# Fitting an antibody to a mixed charged and nonpolar surface

How do you cover a patch of exposed hydrocarbon when acidic and basic side chains sit right beside it? Burying nonpolar surface is generally favorable, but stripping water from a charge without giving it a partner is costly. That was the problem posed by a mostly helical site on a DUF2795 domain-containing protein from Saccharothrix.

Target sequence: MPEPTVRDHLRDCLAEVAFPASRNTLLDAAIGHGDPTAVQALREIPKRDYADLSAVFAAVSAEDPGA

Starting antibody Fv: VH: EVQLVQSGAEVKKPGASVKVSCKASGFKSKLPYAHWVRQRPGQGLEWIGWIDADLNYAMFDPKFQGKARITVDASISTAYLELSRLRSDDTAVYYCSRVWLKYWGQGTLVTVSS VL: AVVMTQTPLSLPVTLGQPASISCKSSQSLVFDEDFAFLNWFQQRPGQSPKRLIYLASRRDSGVPDRFSGSGSGTDFTLKISRVEAEDLGVYYCWQFQQEPHTFGQGTKLEIK

Modelled complex:
Amino acid sequence: MPEPTVRDHLRDCLAEVAFPASRNTLLDAAIGHGDPTAVQALREIPKRDYADLSAVFAAVSAEDPGA
Amino acid sequence: EVQLVQSGAEVKKPGASVKVSCKASGFKSKLPYAHWVRQRPGQGLEWIGWIDADLNYAMFDPKFQGKARITVDASISTAYLELSRLRSDDTAVYYCSRVWLKYWGQGTLVTVSS
Amino acid sequence: AVVMTQTPLSLPVTLGQPASISCKSSQSLVFDEDFAFLNWFQQRPGQSPKRLIYLASRRDSGVPDRFSGSGSGTDFTLKISRVEAEDLGVYYCWQFQQEPHTFGQGTKLEIK
Repeated sequence: MPEPTVRDHLRDCLAEVAFPASRNTLLDAAIGHGDPTAVQALREIPKRDYADLSAVFAAVSAEDPGA
Repeated sequence: EVQLVQSGAEVKKPGASVKVSCKASGFKSKLPYAHWVRQRPGQGLEWIGWIDADLNYAMFDPKFQGKARITVDASISTAYLELSRLRSDDTAVYYCSRVWLKYWGQGTLVTVSS
Repeated sequence: AVVMTQTPLSLPVTLGQPASISCKSSQSLVFDEDFAFLNWFQQRPGQSPKRLIYLASRRDSGVPDRFSGSGSGTDFTLKISRVEAEDLGVYYCWQFQQEPHTFGQGTKLEIK
């Protein structure tokens, strides 16, 4: 799981995203919301399709294993 | 309706400090972000820096490092720009902005003169 | 820091004619081949800036369709297909691919 603050930002930005969704669809949503925390997190995850928000959270956590 | 409303014009002497406020209303999401932009008389736009208060993160253009501070009071949906050790070349209009500079405040003129 | 260079700095135009403004960055603004982190702004005399285009080519809501943005990599263009009197002002590009975020110098659009 990402840090609680990062998780809240991702949930807020991605609330209206239809899954499955590509990383670029997720990043587009975060940019549109003006959420730099979510943008930073989503830039770091692999460019692939994500089945749901939990898959996004897992990918974000994997890119920051020491935090 | 989304709005960013800034505090009124300020006149300061060299060496003083100033604190400009930017109150946000009508935004759906949380209010931990603000960008600040400077425009000196007859000059272009200069990005000062921004803050993400939820991450305790601020970043400034190097020329404003140590000159500018950006803070947020989320309880009143307000961001602040503080400028210290003012000089005459700090005379400018200061804008707050959000959402990758989509929304802009009306600007605050800060005049520094002896 | 990424240097943004606009040309021309002053652009006199005739109403009804097209106008084109160039913005060149010292480093690529493209993320992952899909996003160009470049926005365009208009500032009319005495007003706050207004965002016209985001992510190089996407028009903000309420922006007339005579405005269009294009480009990739380091070279970007803002076009006005038919200049109107209300388009008078200064146009800026701004990058947010890297911190610090940086503006171009501005292009003053002048009606002859």

All structures and mutation effects here were computed, with none measured experimentally. Numbering runs sequentially along each chain. Antibody residues are labelled heavy or light, and all others belong to the target.

In the starting model, heavy Tyr33 and heavy Trp100 lay against the stretch around target Pro36, while light Phe31 and light Phe35 covered target Leu27. Charged light-chain residues paired with target Arg23, Asp28 and Lys47. This design served as the first lead.

## 1. Heavy Asp54Trp, heavy Val99Ser and light Asp32Tyr

This variant scored far below the starting design. Heavy Asp54 had hydrogen-bonded to target His9, heavy Val99 had rested on Gly34, and light Asp32 had formed a salt bridge with Arg23. The variant could not be placed reliably, so its contacts were unknown. Trading polar partners for bulky rings may have hurt, but no mutation could be blamed individually.

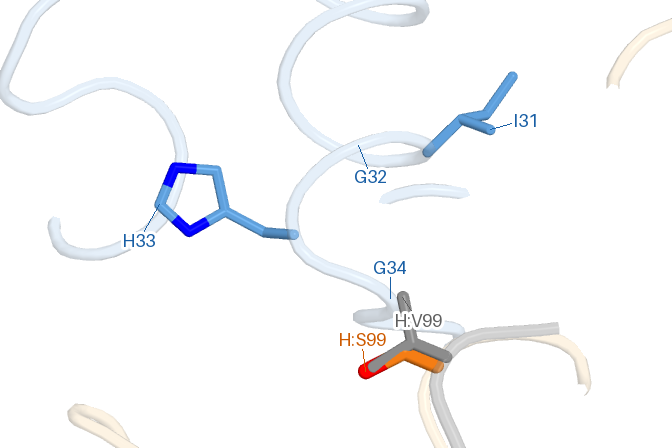
Heavy Val99Ser is overlaid on the lead's pose, with the old side chain gray, the new one orange and target Ile31 through Gly34 blue. Here and below, any dashes link polar atoms that lie close in one sampled model; only those that persist from model to model count as bonds in the text.

## 2. Light Phe35Arg

Predicted affinity decreased with light Phe35Arg alone. The CDR-L1 phenylalanine had spanned target Asn24, Leu27, Asp28 and Ile31 along one helix face. Arginine could in principle pair with Asp28, but no dependable binding geometry emerged. That face probably suited a broad nonpolar ring better than a flexible cation.

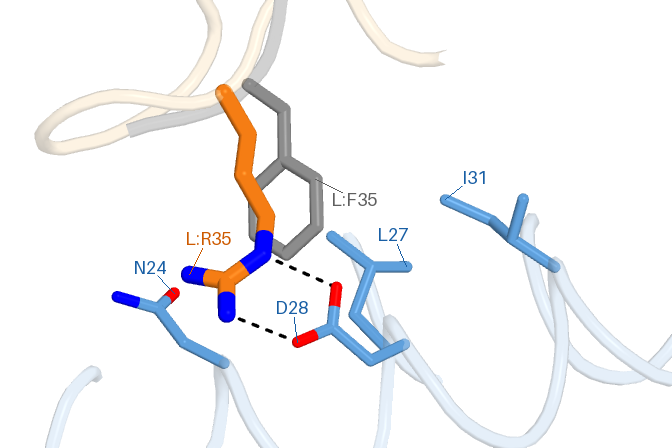
Light Phe35Arg is shown beside target Asn24, Leu27, Asp28 and Ile31.

## 3. Heavy Trp100Leu

Leucine at this CDR-H3 position was predicted to be damaging. Tryptophan had covered target Ile31, Gly34, Pro36 and Val39 and donated a hydrogen bond to the Ile31 backbone. The variant's placement was uncertain. Leucine lacks both the flat ring and the donor, and this result could not separate those losses.

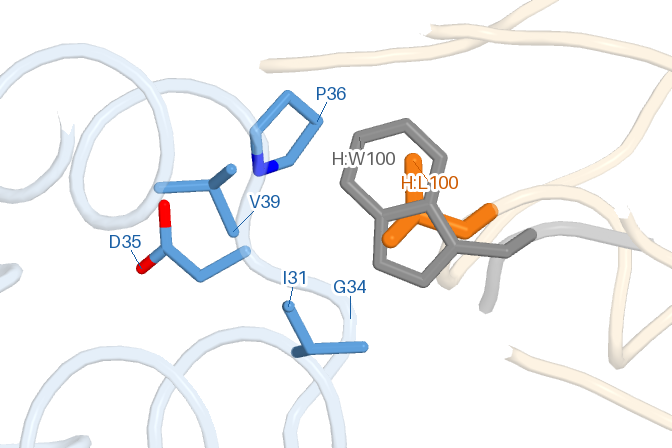
Heavy Trp100Leu appears with target Ile31, Gly34, Pro36 and Val39.

## 4. Heavy Trp100Phe, light Leu55Arg and light Gln97Gly

The combination underperformed the current lead in silico. Heavy Phe100 kept the tryptophan's packing partners and added Asp35, but gave up the hydrogen bond. Light Arg55 exchanged packing on Ile31 for a salt bridge with Asp28, and light Gly97 hydrogen-bonded to Arg43 through backbone.

Neighbors shifted too: light Phe37 moved from Ile31 to Val39, light Phe96 reached Ile31, and light Asp34 stopped packing against Asn24. The new salt bridge evidently did not offset the combined costs.

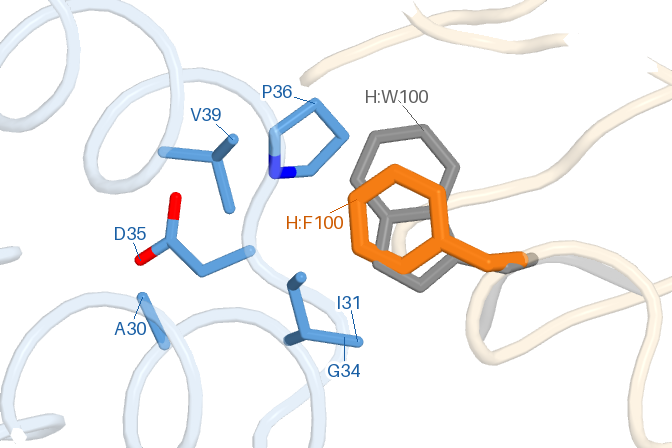
Heavy Trp100Phe is drawn among target Ile31, Gly34, Asp35, Pro36 and Val39.

## 5. Heavy Tyr33Arg, light Phe31Trp and light Arg58Lys

Predicted affinity decreased sharply. Heavy Tyr33 had hydrogen-bonded to target His9 and Asp35, light Phe31 had fitted against Arg23, Leu27 and Arg43, and light Arg58 had paired with Asp28. The light-chain mutations preserved chemical class but altered shape, while the heavy-chain mutation replaced a ring with a charge. Without a trustworthy complex, the cause stayed open.

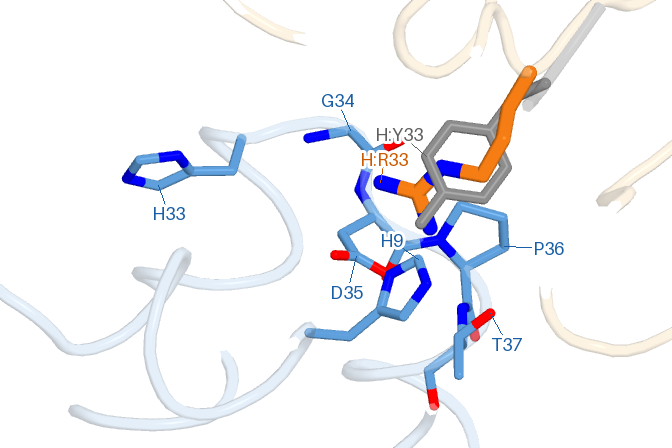
Heavy Tyr33Arg is superimposed on the lead's pose near target His9, Asp35 and Pro36.

## 6. Light Asp32Gln, light Phe35Tyr and light Phe37Gln

These CDR-L1 mutations were predicted to be severely damaging, and they left the binding mode unresolved. They removed the charge facing target Arg23, added a hydroxyl to the ring over Leu27, and replaced the ring that had touched Ile31 and Arg43. Both charge pairing and nonpolar coverage may have suffered.

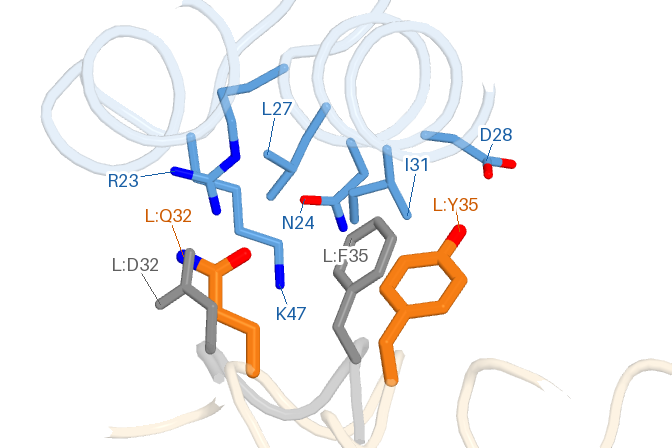
Light Phe35Tyr and light Asp32Gln are laid onto the lead's pose by target Arg23, Leu27, Ile31 and Lys47.

## 7. Heavy Lys30Thr, heavy Tyr33Phe and light Leu55Glu

The variant scored well below the current lead and yielded no reliable pose. Heavy Lys30 had made no persistent contact, whereas heavy Tyr33Phe removed the hydroxyl serving target His9 and Asp35. Light Leu55Glu put an acid where leucine had touched Ile31, near Asp28. Repulsion there was plausible, although this variant did not isolate it.

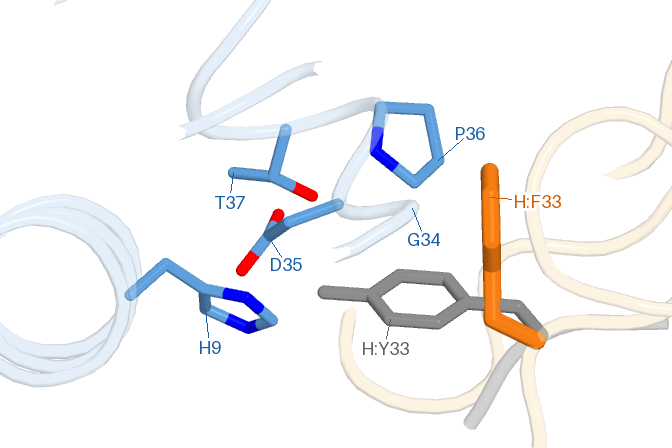
Heavy Tyr33Phe is overlaid on the lead's pose beside target His9, Asp35 and Pro36.

## 8. Light Asp32Gln, light Asp34Asn and light Gln97Asp

A large decrease in predicted affinity followed. Light Asp32 and light Asp34 had formed salt bridges with target Arg23 and Lys47, respectively, and light Gln97 had hydrogen-bonded to Arg43. New contacts could not be assigned. Amides cannot form ion pairs, and an acid placed elsewhere apparently did not compensate.

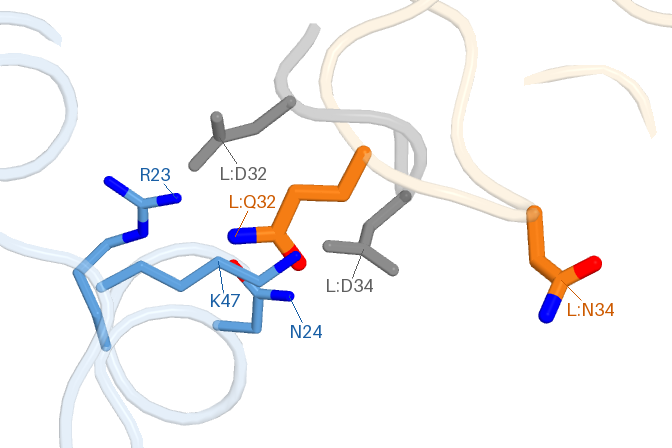
Light Asp32Gln and light Asp34Asn are mapped onto the lead's pose with target Arg23, Asn24 and Lys47.

## 9. Heavy Tyr33Ser, light Phe31Tyr and light Asp34Asn

In silico, this set underperformed by a wide margin. It removed a ring from target His9 and Pro36, added a hydroxyl near Leu27, and neutralized the partner of Lys47. Any of these could have contributed, and the modelled complex was too uncertain to say more.

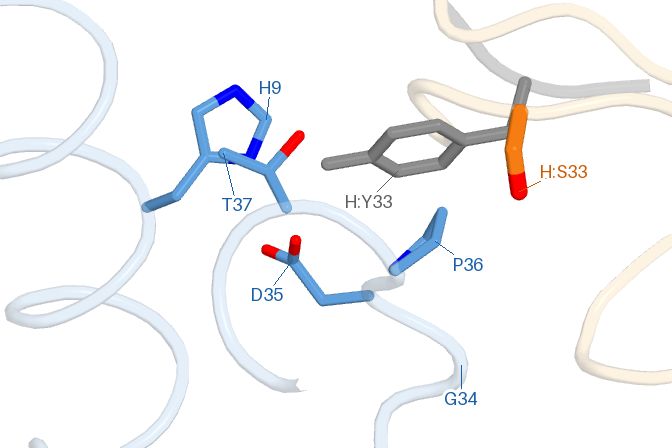
Heavy Tyr33Ser is set on the lead's pose near target His9, Asp35 and Pro36.

## 10. Light Asp32Leu, light Asp34Gly and light Leu55Val

This variant scored below the current lead. Light Leu32 packed against target Arg23 and Leu27 in place of the salt bridge, while light Gly34 lost the contacts with Asn24 and Lys47. Light Val55 still touched Ile31. The likeliest reading was that extra nonpolar contact did not repay the loss of the acids.

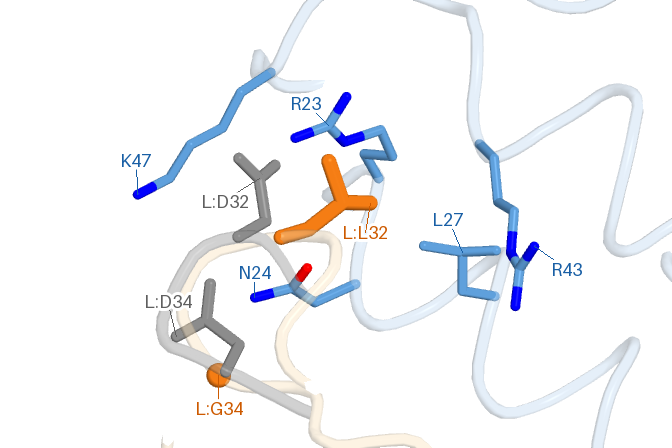
Light Asp32Leu and light Asp34Gly appear with target Arg23, Asn24, Leu27 and Lys47.

## 11. Heavy Tyr33Phe

On its own, heavy Tyr33Phe increased predicted affinity, and the variant became the current lead. The CDR-H1 ring still lay against target His9, Asp35 and Pro36 and now reached Gly34, although its hydrogen bonds disappeared and light Phe37 lost contact with Arg43.

Perhaps those hydrogen bonds had not repaid the cost of desolvating the hydroxyl. The result also suggested that variant 7 had suffered from its other mutations, or from the combination.

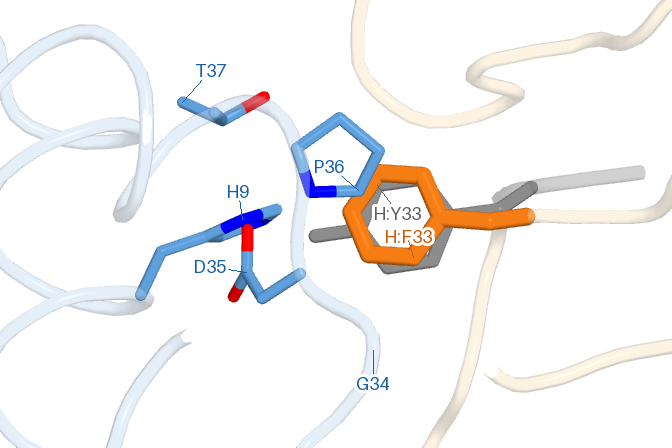
Heavy Tyr33Phe is shown with target His9, Gly34, Asp35 and Pro36.

## 12. Heavy Phe33Arg, heavy Asp52Gly and light Asp32Asn

Against the new lead, these mutations were predicted to be highly damaging. They removed the ring on target Pro36, the side chain hydrogen-bonded to Thr37 and the charge paired with Arg23. No credible pose remained. As in variant 5, arginine at heavy position 33 came with other mutations, so its share was unknown.

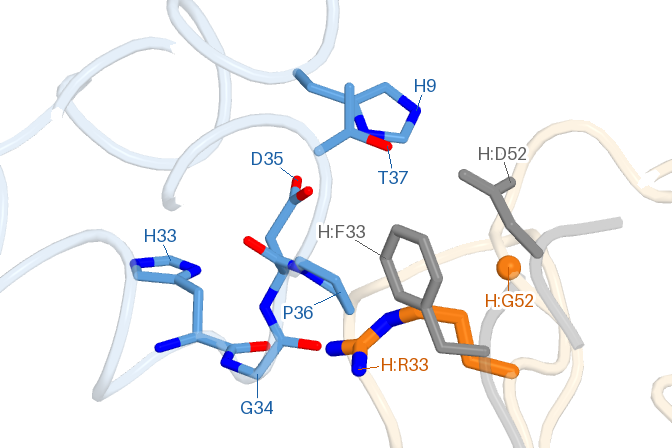
Heavy Phe33Arg and heavy Asp52Gly are superimposed on the lead's pose by target His9, Asp35, Pro36 and Thr37.

## 13. Heavy Pro32Arg, heavy Ala53Glu and heavy Leu55Ser

This variant outperformed the current lead in silico, and all three mutations were carried forward. Heavy Pro32 had only grazed target His9, but arginine packed against it and formed a salt bridge with Asp12. Heavy position 53 made no lasting contact before or after, and heavy Ser55 gave up marginal contact with Thr5 and Thr37.

Nearby, heavy Asp52 switched its hydrogen bond from Thr37 to His9, which heavy Asp54 released. Heavy Trp100 gained Asp35, light Phe37 gained Val39, and heavy Val99 left Gly34. Reaching Asp12 was an attractive explanation, but it could not be separated from these rearrangements.

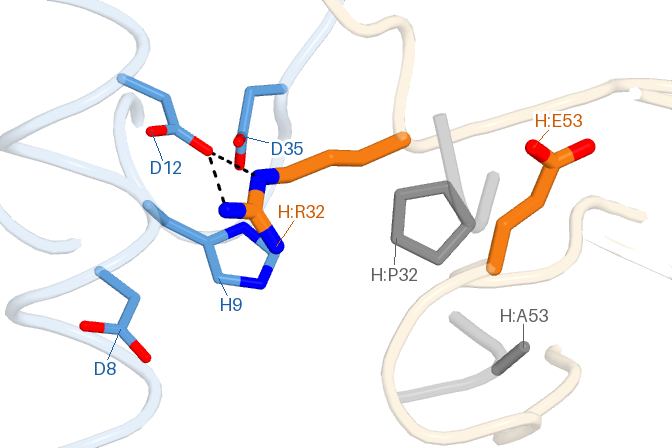
Heavy Pro32Arg and heavy Ala53Glu are drawn with target Asp8, His9, Asp12 and Asp35.

## 14. Heavy Asp54Lys, heavy Trp100Phe and light Gln97Phe

Together these were predicted to be advantageous, and the variant became the current lead. Heavy Asp54 had been left without a steady partner, whereas lysine formed a salt bridge with target Asp12. Heavy Arg32 also gained a hydrogen bond to His9. Heavy Phe100 lost the bond to the Ile31 backbone but kept the packing and added Val39. In CDR-L3, light Phe97 lay against Arg43 and replaced the glutamine's hydrogen bond with a backbone one.

Heavy Trp100Phe had now appeared in both a losing and a winning set. The indole hydrogen bond seemed dispensable here, though phenylalanine itself was not shown to be better.

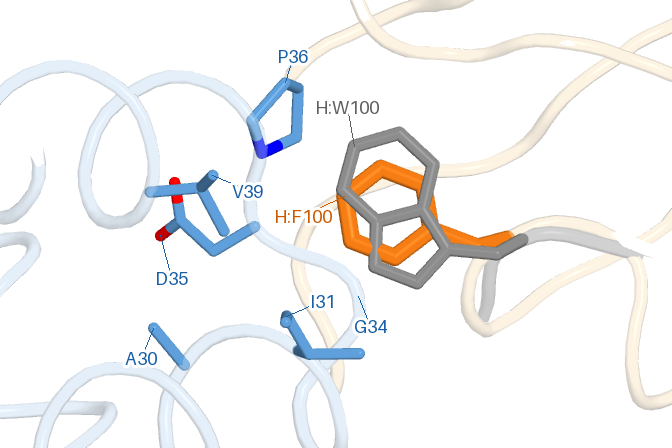
Heavy Trp100Phe appears beside target Ile31, Gly34, Asp35, Pro36 and Val39.

## 15. Heavy Tyr57Glu

This CDR-H2 mutation was predicted to be tolerated, scoring about level with the current lead, and was not kept. Tyrosine had made no consistent target contact. Glutamate sat near the like-charged target Glu3 without an evident penalty, possibly because water screened the charges.

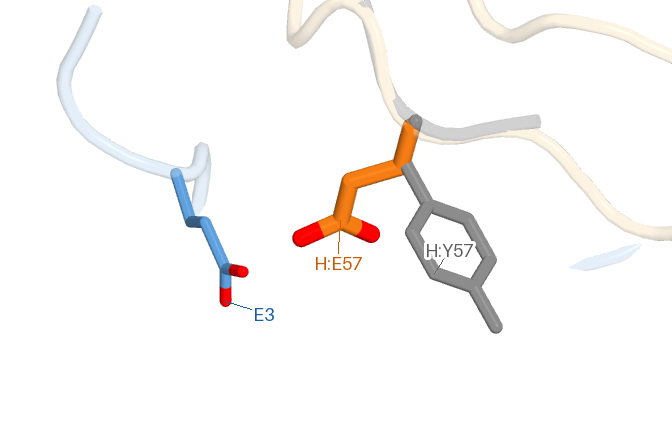
Heavy Tyr57Glu is shown near target Glu3.

## What the predictions favor

The best design was variant 14, which scored far above the start and had a confidently modelled interface. It carried heavy Pro32Arg, Tyr33Phe, Ala53Glu, Asp54Lys, Leu55Ser and Trp100Phe, plus light Gln97Phe.

Final sequence: VH: EVQLVQSGAEVKKPGASVKVSCKASGFKSKLRFAHWVRQRPGQGLEWIGWIDEKSNYAMFDPKFQGKARITVDASISTAYLELSRLRSDDTAVYYCSRVFLKYWGQGTLVTVSS VL: AVVMTQTPLSLPVTLGQPASISCKSSQSLVFDEDFAFLNWFQQRPGQSPKRLIYLASRRDSGVPDRFSGSGSGTDFTLKISRVEAEDLGVYYCWQFFQEPHTFGQGTKLEIK

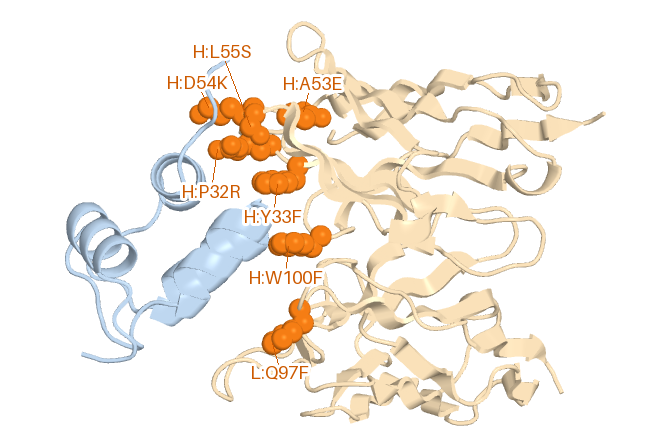
The final complex shows the target in pale blue and the antibody in pale orange, with side chains that differ from the start as orange spheres.

The predictions favor an aromatic center. Phenylalanine suits heavy 33 against target His9 and Pro36, and either phenylalanine or tryptophan suits heavy 100 over Ile31 and Pro36. Phenylalanines at light 31, 35, 37 and 97 cover the surface formed by Leu27, Ile31, Val39 and Arg43. Single mutations support the preferences at heavy 33, heavy 100 and light 35, while the others rest on contacts and combined changes.

Around that center, they favor matched charges: acids at light 32 and 34 for target Arg23 and Lys47, arginine at light 58 for Asp28, and bases at heavy 32 and 54 for Asp12. They argue against neutralizing those light-chain acids or replacing the central rings with small, aliphatic or charged side chains, even where a new salt bridge looks within reach.